# Fitting a minibinder to a bacterial CoA-binding protein

A tryptophan stands out from one helix of this bacterial CoA-binding protein, offering a broad ring to pack against and an NH for hydrogen bonding. Our starting design is a three-helix, 65-residue minibinder that wraps around it. All structures and binding effects here are computed, not measured.

Target sequence: MTTFKDQATAFLSHRPLAVAGVSREGGGPANLIYTRLRDGGHPVFPVNPAATEVEGDRCFPSVQALPEGVGGLIFAAPPAAAPETVAACLDRGIPRIWFHRSFGTGSWSEEAVGAAREGGMEVLEGGCPMMVMEPVDVAHRCMRWVLGVTGKLPGK

Starting binder: QELSDKEKYEKFLKFMARYAKKYGDPEALEIYEEMKKYGPESEEFYKLGAYAYAMILASRAKERR

Co-folded model of the target and the binder:
């Protein structure tokens, strides 16, 4: 019933958002997602405990440090960090989380997905915001298509 | 024994073309045409197509076993 595109669009309708895993070095999926949201005018906060500044902006050291009212977290950091990130989201009352996953494992964690759902969060457990933010480049169209036909996108 | 990234990429393109024809999938056709046009001069597209082909093969092997 609810497609990946519908779920992803609904997630991205929330403001502000946070993106975990944005790095000082750049070039990773978190940085692409963050800058695409920021540059498109979407209120968004970067989270990385190892950085005070990323992409020229102030970086928050943790989910606990975020301003009030964050409507969703995009998790694009190593899977090992996912359970504690979910715990912080639950503590802060952040109602939804998106685990980034294109090809490979990405940021997905079975333990963290389970904990988020048990705590009542809405969970999107794969795909990438770049796959639905128009215009979508050919690489993300390809990844989205392949993940869809191999059954690795959330929704159907 | 193992296919190179370029060989996997070429097999991915053939797969996309056949899929688009068999099922009439316009998105598969668009991806095929864009990657065919720009892919020969892009290491990024070679790697993407190669990984994509490996994922498709792995998915189909599980379904058949």
């Amino acid at each position: 019933m609810t497609t990946f595109k519908d779920q992803a669009t609904a997630f991205l309708s929330h403001r502000p958002l946070a993106v975990a895993g944005v790095s000082r070095e750049g070039g990773g999926p978190a940085n692409l997602i963050y800058t695409r949201l920021r540059d498109g005018g979407h209120p968004v906060f970067p989270v990385n405990p190892a950085a005070t500044e990323v992409e020229g902006d102030r970086c928050f050291p943790s989910v606990q440090a975020l301003p009030e009212g964050v409507g969703g977290l995009i998790f694009a950091a190593p899977p090992a960090a996912a359970p504690e990130t979910v715990a912080a989201c639950l503590d802060r009352g952040i109602p939804r989380i998106w685990f980034h996953r294109s090809f490979g494992t990405g940021s997905w964690s079975e333990e963290a997905v389970g904990a988020a759902r048990e705590g009542g969060m809405e969970v999107l457990e794969g795909g990438c915001p770049m796959m639905v933010m128009e215009p979508v480049d050919v690489a993300h169209r390809c990844m989205r298509w392949v993940l869809g036909v191999t059954g690795k996108l959330p929704g159907k | 024994q193992e296919l190179s990234d370029k060989e996997k990429y070429e097999k991915f393109l053939k797969f996309m073309a056949r899929y688009a024809k068999k099922y009439g999938d316009p998105e598969a056709l668009e991806i095929y045409e864009e990657m065919k046009k720009y892919g020969p001069e892009s290491e990024e597209f070679y790697k993407l197509g190669a990984y994509a082909y490996a994922m498709i093969l792995a998915s189909r092997a599980k379904e058949r076993r």

The tryptophan is W145, on a largely hydrophobic helical stretch from V138 to T150, with F103 on a nearby loop. Residues numbered above 100 belong to the target, and the rest to the binder. Each candidate is made from and compared with the reference, the best design so far.

## 1. F45Y

F45, on the binder's third helix, rests against V138. The predicted effect of F45Y on binding is strongly unfavorable. The tyrosine keeps no stable contact with the target, perhaps because its added hydroxyl suits this nonpolar spot poorly.

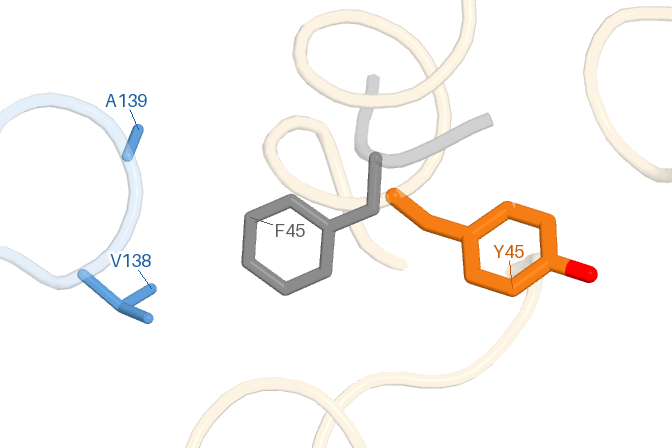
F45Y near V138 and A139, with the old side chain in gray, the new one in orange and target residues in blue. Here and below, any dashes link polar atoms that lie close in one sampled model; the description keeps to bonds found in a majority of the models.

## 2. D25I

D25 sits in a loop and hydrogen-bonds to W145. In predicted binding, D25I leaves the binder far inferior to the reference. No reliable bound arrangement emerges. Isoleucine's side chain cannot accept a hydrogen bond, which suggests that this polar link matters.

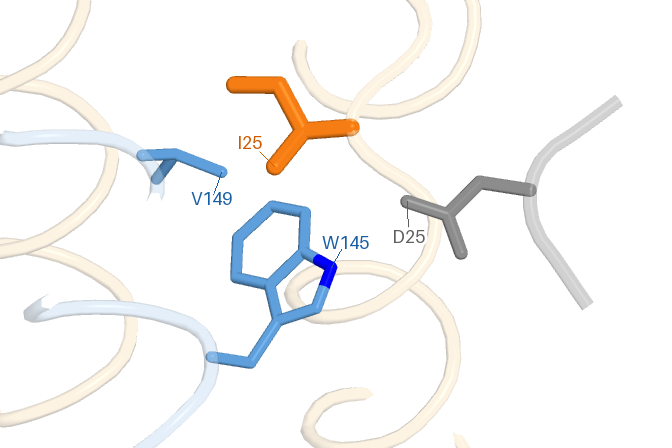
D25I overlaid on the reference pose, near W145 and V149.

## 3. D25V, E27W, L48I

Alongside D25's bond to W145, E27 on helix 2 touches that ring and forms a salt bridge with R144. L48 on helix 3 nestles among F103, A139, C142 and M143. Together, the mutations are predicted to weaken affinity sharply, and the binder's placement becomes uncertain. Losing D25 may be enough, but the contributions cannot be separated.

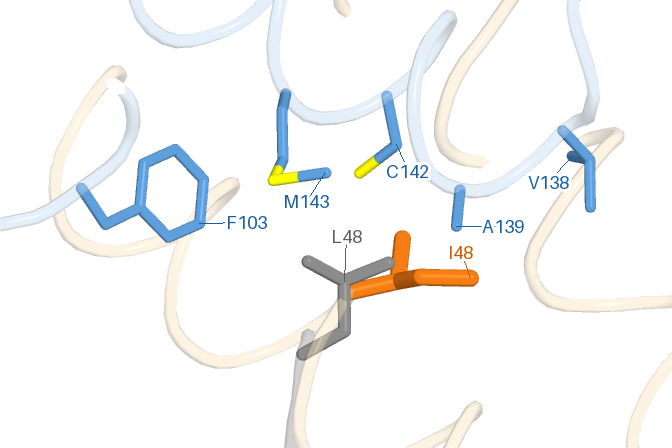
L48I overlaid on the reference pose, among F103, V138, A139, C142 and M143.

## 4. Y51E

Y51, on helix 3, lies against F103 and hydrogen-bonds to the backbone of G104. The computed effect of Y51E on binding is favorable, and this candidate becomes the reference. Glutamate still touches F103 but gives up the hydrogen bond. The contacts don't explain the gain, though a flexible, polar side chain may simply fit better beside this loop.

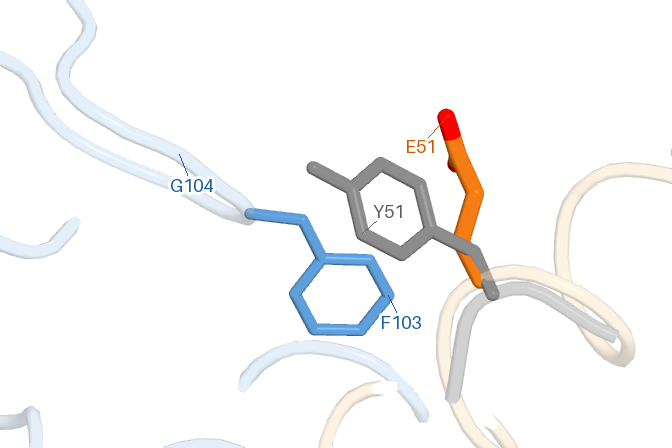
Y51E beside F103 and G104.

## 5. M16F, G39P, K62A

M16 on helix 1 leans on W145, G39 on helix 2 has no lasting target contact, and K62 in the tail lies near the like-charged K152. The modelled binder comes out far inferior to the reference, with no dependable docking position. Phenylalanine could crowd W145, or proline could strain the end of helix 2.

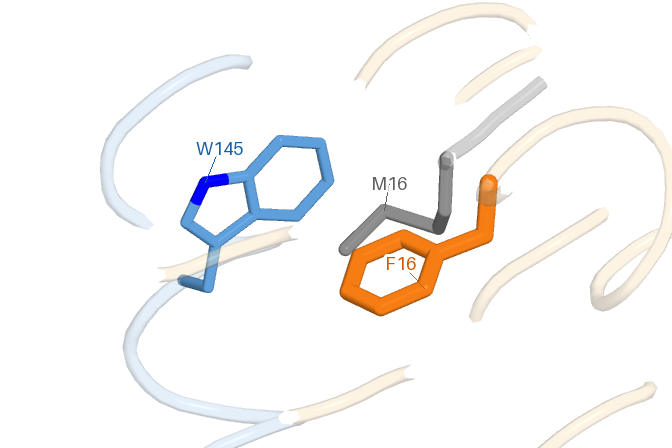
M16F next to W145.

## 6. S59R

S59, just past helix 3, touches T150. S59R is expected to weaken affinity greatly, and the complex can no longer be placed with confidence. Arginine may be too long for this spot, and it brings positive charge toward the target's K152 region.

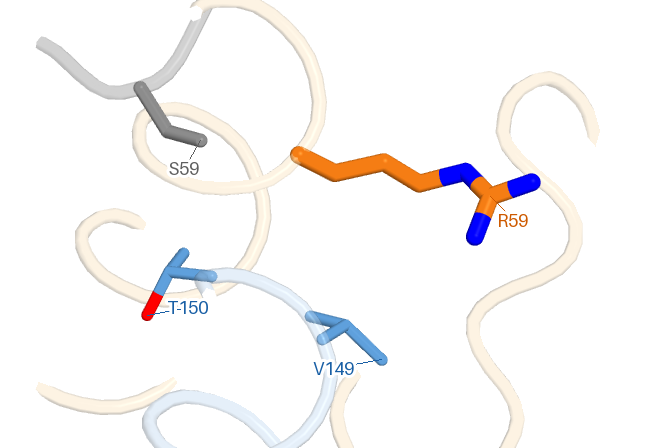
S59R overlaid on the reference pose, near V149 and T150.

## 7. E27W, E34F, L48M

E27 contacts R144 and W145, E34 on helix 2 meets V138, and L48 fills the patch between F103 and the target helix. The predicted effect of this trio is strongly unfavorable, and no trustworthy pose results. Removing two acids from a helix facing R141 and R144 is a plausible cause, though reshaping L48 could also contribute.

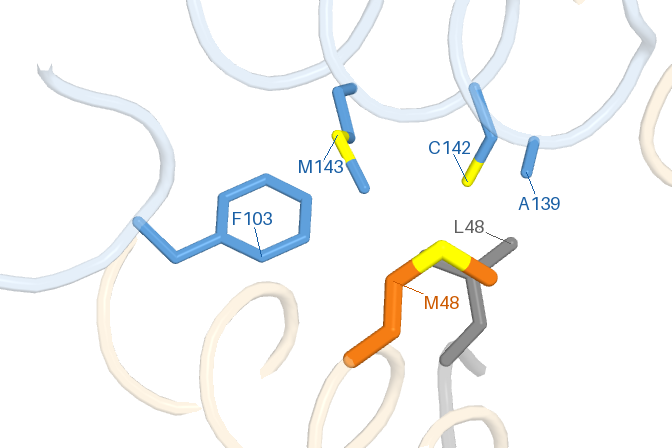
L48M among F103, A139, C142 and M143.

## 8. K62L

K62 carries a positive charge close to that of K152. For predicted binding, K62L puts the binder on par with the reference, which stays unchanged. Leucine removes the charge pairing but finds no steady partner, so any repulsion was probably minor.

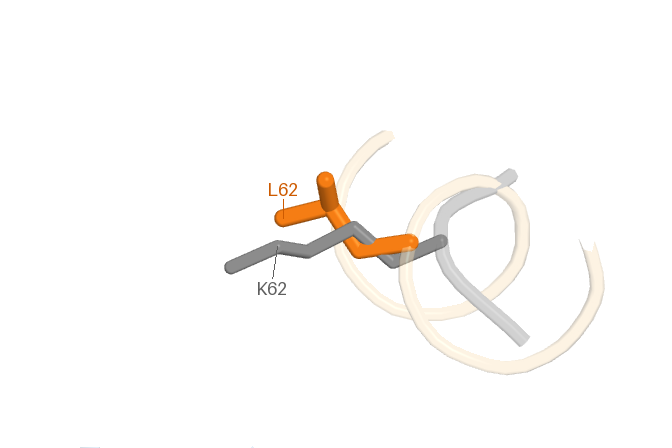
K62L, with no target residue close enough to draw.

## 9. M16L, L57K, R64L

M16 touches W145, while L57 on helix 3 and R64 in the tail have no stable target contacts. The combination is predicted to improve affinity and becomes the reference, carrying Y51E with it.

L16 keeps the contact with W145, K57 stays off the interface, and L64 now lies against V149 and T150. A52 loses its contact with V146. Extending hydrophobic coverage to the end of the target helix is an appealing explanation, but none of these mutations is tested alone.

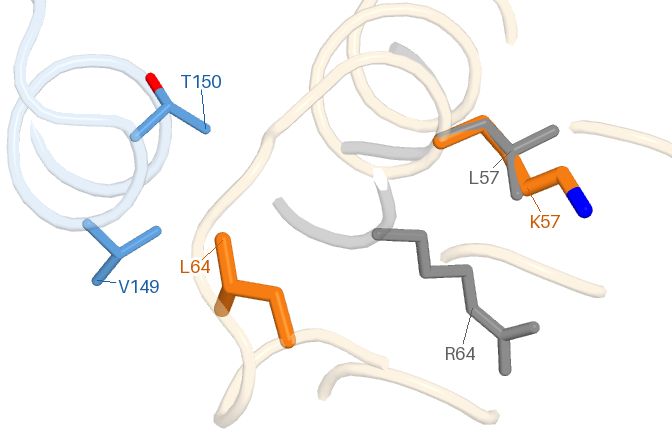
R64L and L57K, with the previous binder overlaid on the new pose, and the target's V149 and T150.

## 10. A28M, E51F, A52Y

A28 on helix 2 sits against W145, and E51 and A52 both touch F103. The computed effect of these mutations on binding is strongly unfavorable. The pose is unreliable, plausibly because large side chains in place of closely fitted alanines hold the surfaces apart.

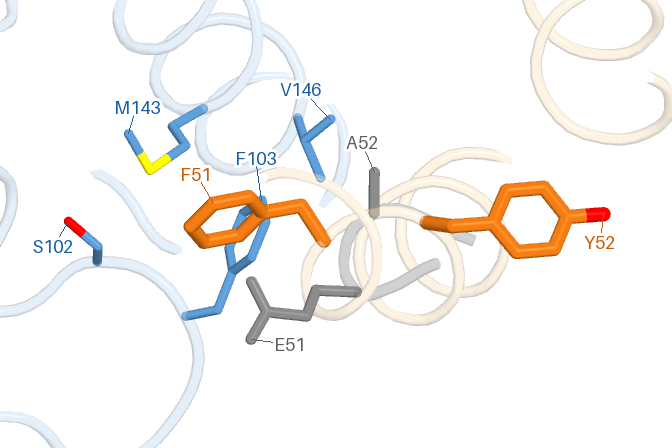
E51F and A52Y overlaid on the reference pose, near S102, F103, M143 and V146.

## 11. M55I

M55, on helix 3, spans F103 and V146. With M55I, modelled binding is level with the reference, so methionine stays. Isoleucine keeps those contacts and reaches T150 and K152, but the E34–R141 salt bridge and the S59–T150 contact seen in the reference disappear. Gains and losses may cancel.

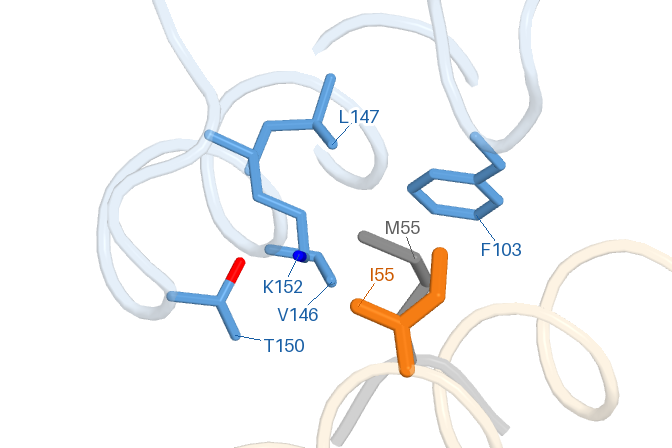
M55I among F103, V146, L147, T150 and K152.

## 12. P40E

P40 lies in the loop between helices 2 and 3, without a steady target contact. P40E is predicted to leave affinity about as it is and is not kept. The glutamate also stays off the interface. A salt bridge appears elsewhere, between E30 and R141, with no evident benefit.

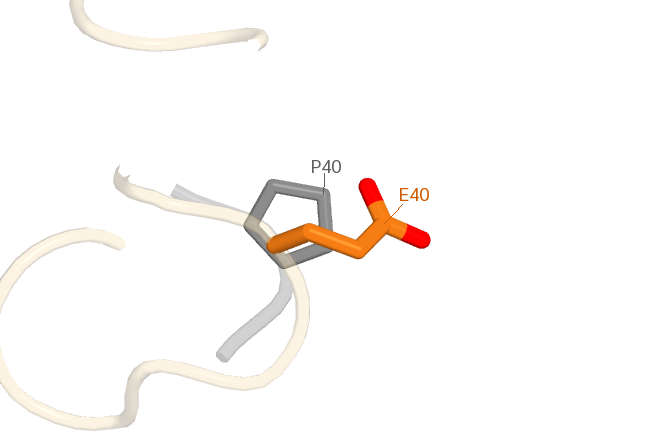
P40E, with no target residue in drawing range.

## 13. Y32K, M55I, I56V

Y32 on helix 2 has no lasting target contact, M55 touches F103 and V146, and its neighbor I56 only grazes V146, V149 and T150. The predicted net effect on binding is neutral, and the reference stands.

K32 stays clear of the target, I55 again adds T150 and K152, and V56 settles against V146. Y19 gains V149 while L64 loses it, so the packing seems to be redistributed rather than improved.

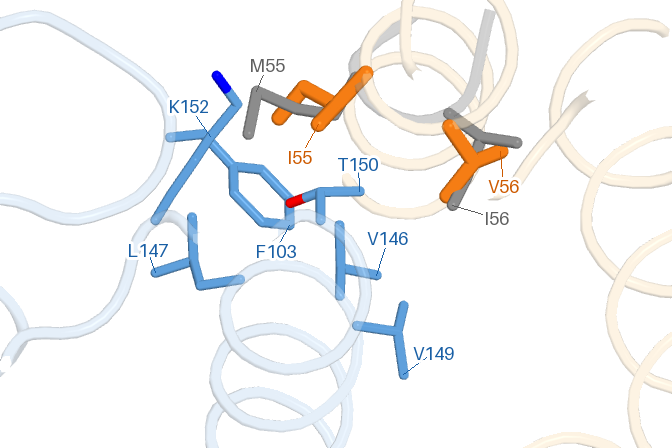
M55I and I56V near F103, V146, V149, T150 and K152.

## 14. L16F, A28L, M55L

L16 and A28 both touch W145, and M55 covers F103 and V146. In expected binding, this candidate falls far below the reference, with no credible pose. Enlarging two neighbors of W145 at once may overfill the space around the ring, although M55L cannot be cleared of blame.

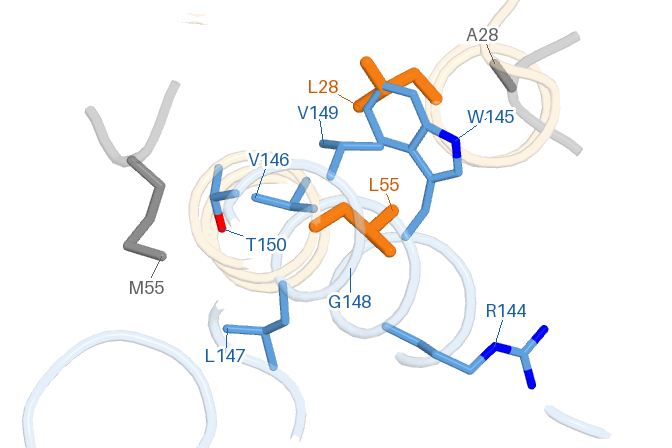
M55L and A28L overlaid on the reference pose, along the target from R144 to T150.

## 15. M55W

M55 lies across F103 and V146. M55W is predicted to weaken affinity and is set aside. Tryptophan keeps those partners, adds L147, T150 and K152, and hydrogen-bonds to T150. Y19 also gains V149, and I56 gains V146.

The contacts alone don't account for the decline. Since isoleucine is tolerated here, the rigid ring may be too bulky to fit without strain.

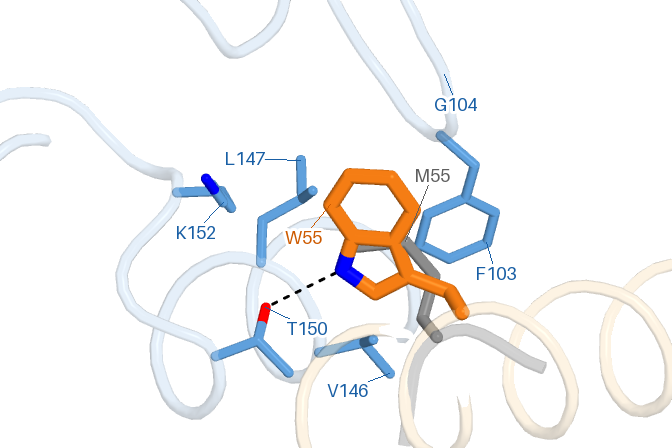
M55W among F103, G104, V146, L147, T150 and K152.

## 16. K11L, A28L, E51Y

K11 on helix 1 has no stable target contact, A28 touches W145, and E51 touches F103. The computed effect on binding is strongly unfavorable, and the binder has no well-defined position. Restoring Y51 undoes an earlier gain, but tyrosine there was compatible with docking, so crowding by L28 is the likelier suspect.

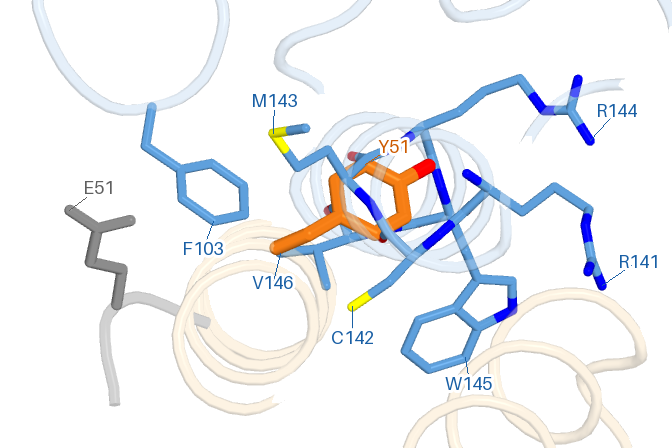
E51Y overlaid on the reference pose, with F103 and the target from R141 to V146.

## 17. R65Q

R65, the binder's last residue, has no steady hold on the target. In predicted binding, R65Q matches the reference and is not adopted. Glutamine is similarly unattached, and the E30–R141 salt bridge appears again without a clear payoff.

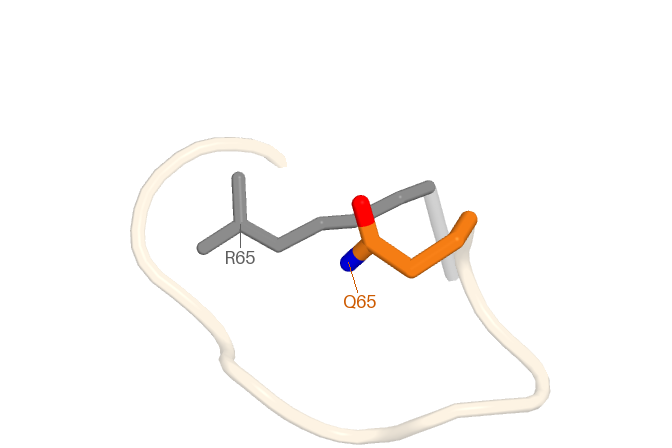
R65Q, with no target residue near enough to show.

## The resulting design

Candidate 9 is the best overall, carrying M16L, Y51E, L57K and R64L. It is predicted to bind better than the start, with a confidently modelled interface.

Final binder: QELSDKEKYEKFLKFLARYAKKYGDPEALEIYEEMKKYGPESEEFYKLGAEAYAMIKASRAKELR

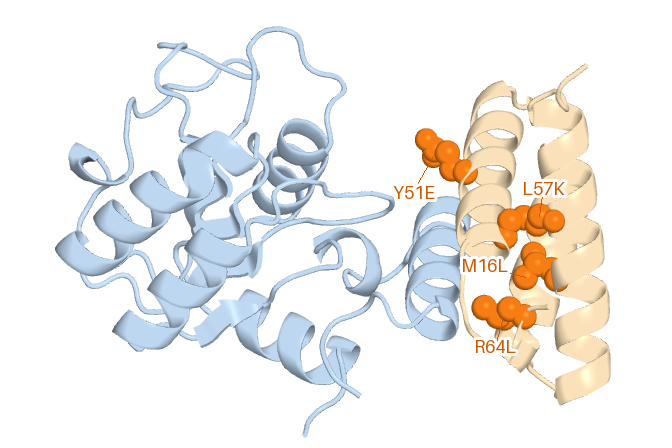
The final complex, with the target in pale blue, the binder in pale orange and the mutated side chains as orange spheres.

## What this target wants

The predictions favor a close-fitting cradle for W145: F15, L16, Y19, A28 and I31 around the ring, D25 for the hydrogen bond, and E27 pairing with R144. Position 28 probably needs to stay small and position 16 aliphatic, although larger residues there appear only alongside other mutations.

Along the rest of the helix, the models favor nonpolar cover from F12, M35, F45 and L48, with E34 meeting R141. Beside F103, they prefer glutamate to tyrosine at 51, retain a small A52, and accept methionine or isoleucine at 55. At the far end, a small S59 touches T150, and L64 covers V149 and T150.

The single mutations the predictions argue against are tyrosine at 45, isoleucine at 25, arginine at 59 and tryptophan at 55. Lone substitutions at 40, 62 and 65 change little. On this surface, good fit appears to count for more than extra bulk or added contacts.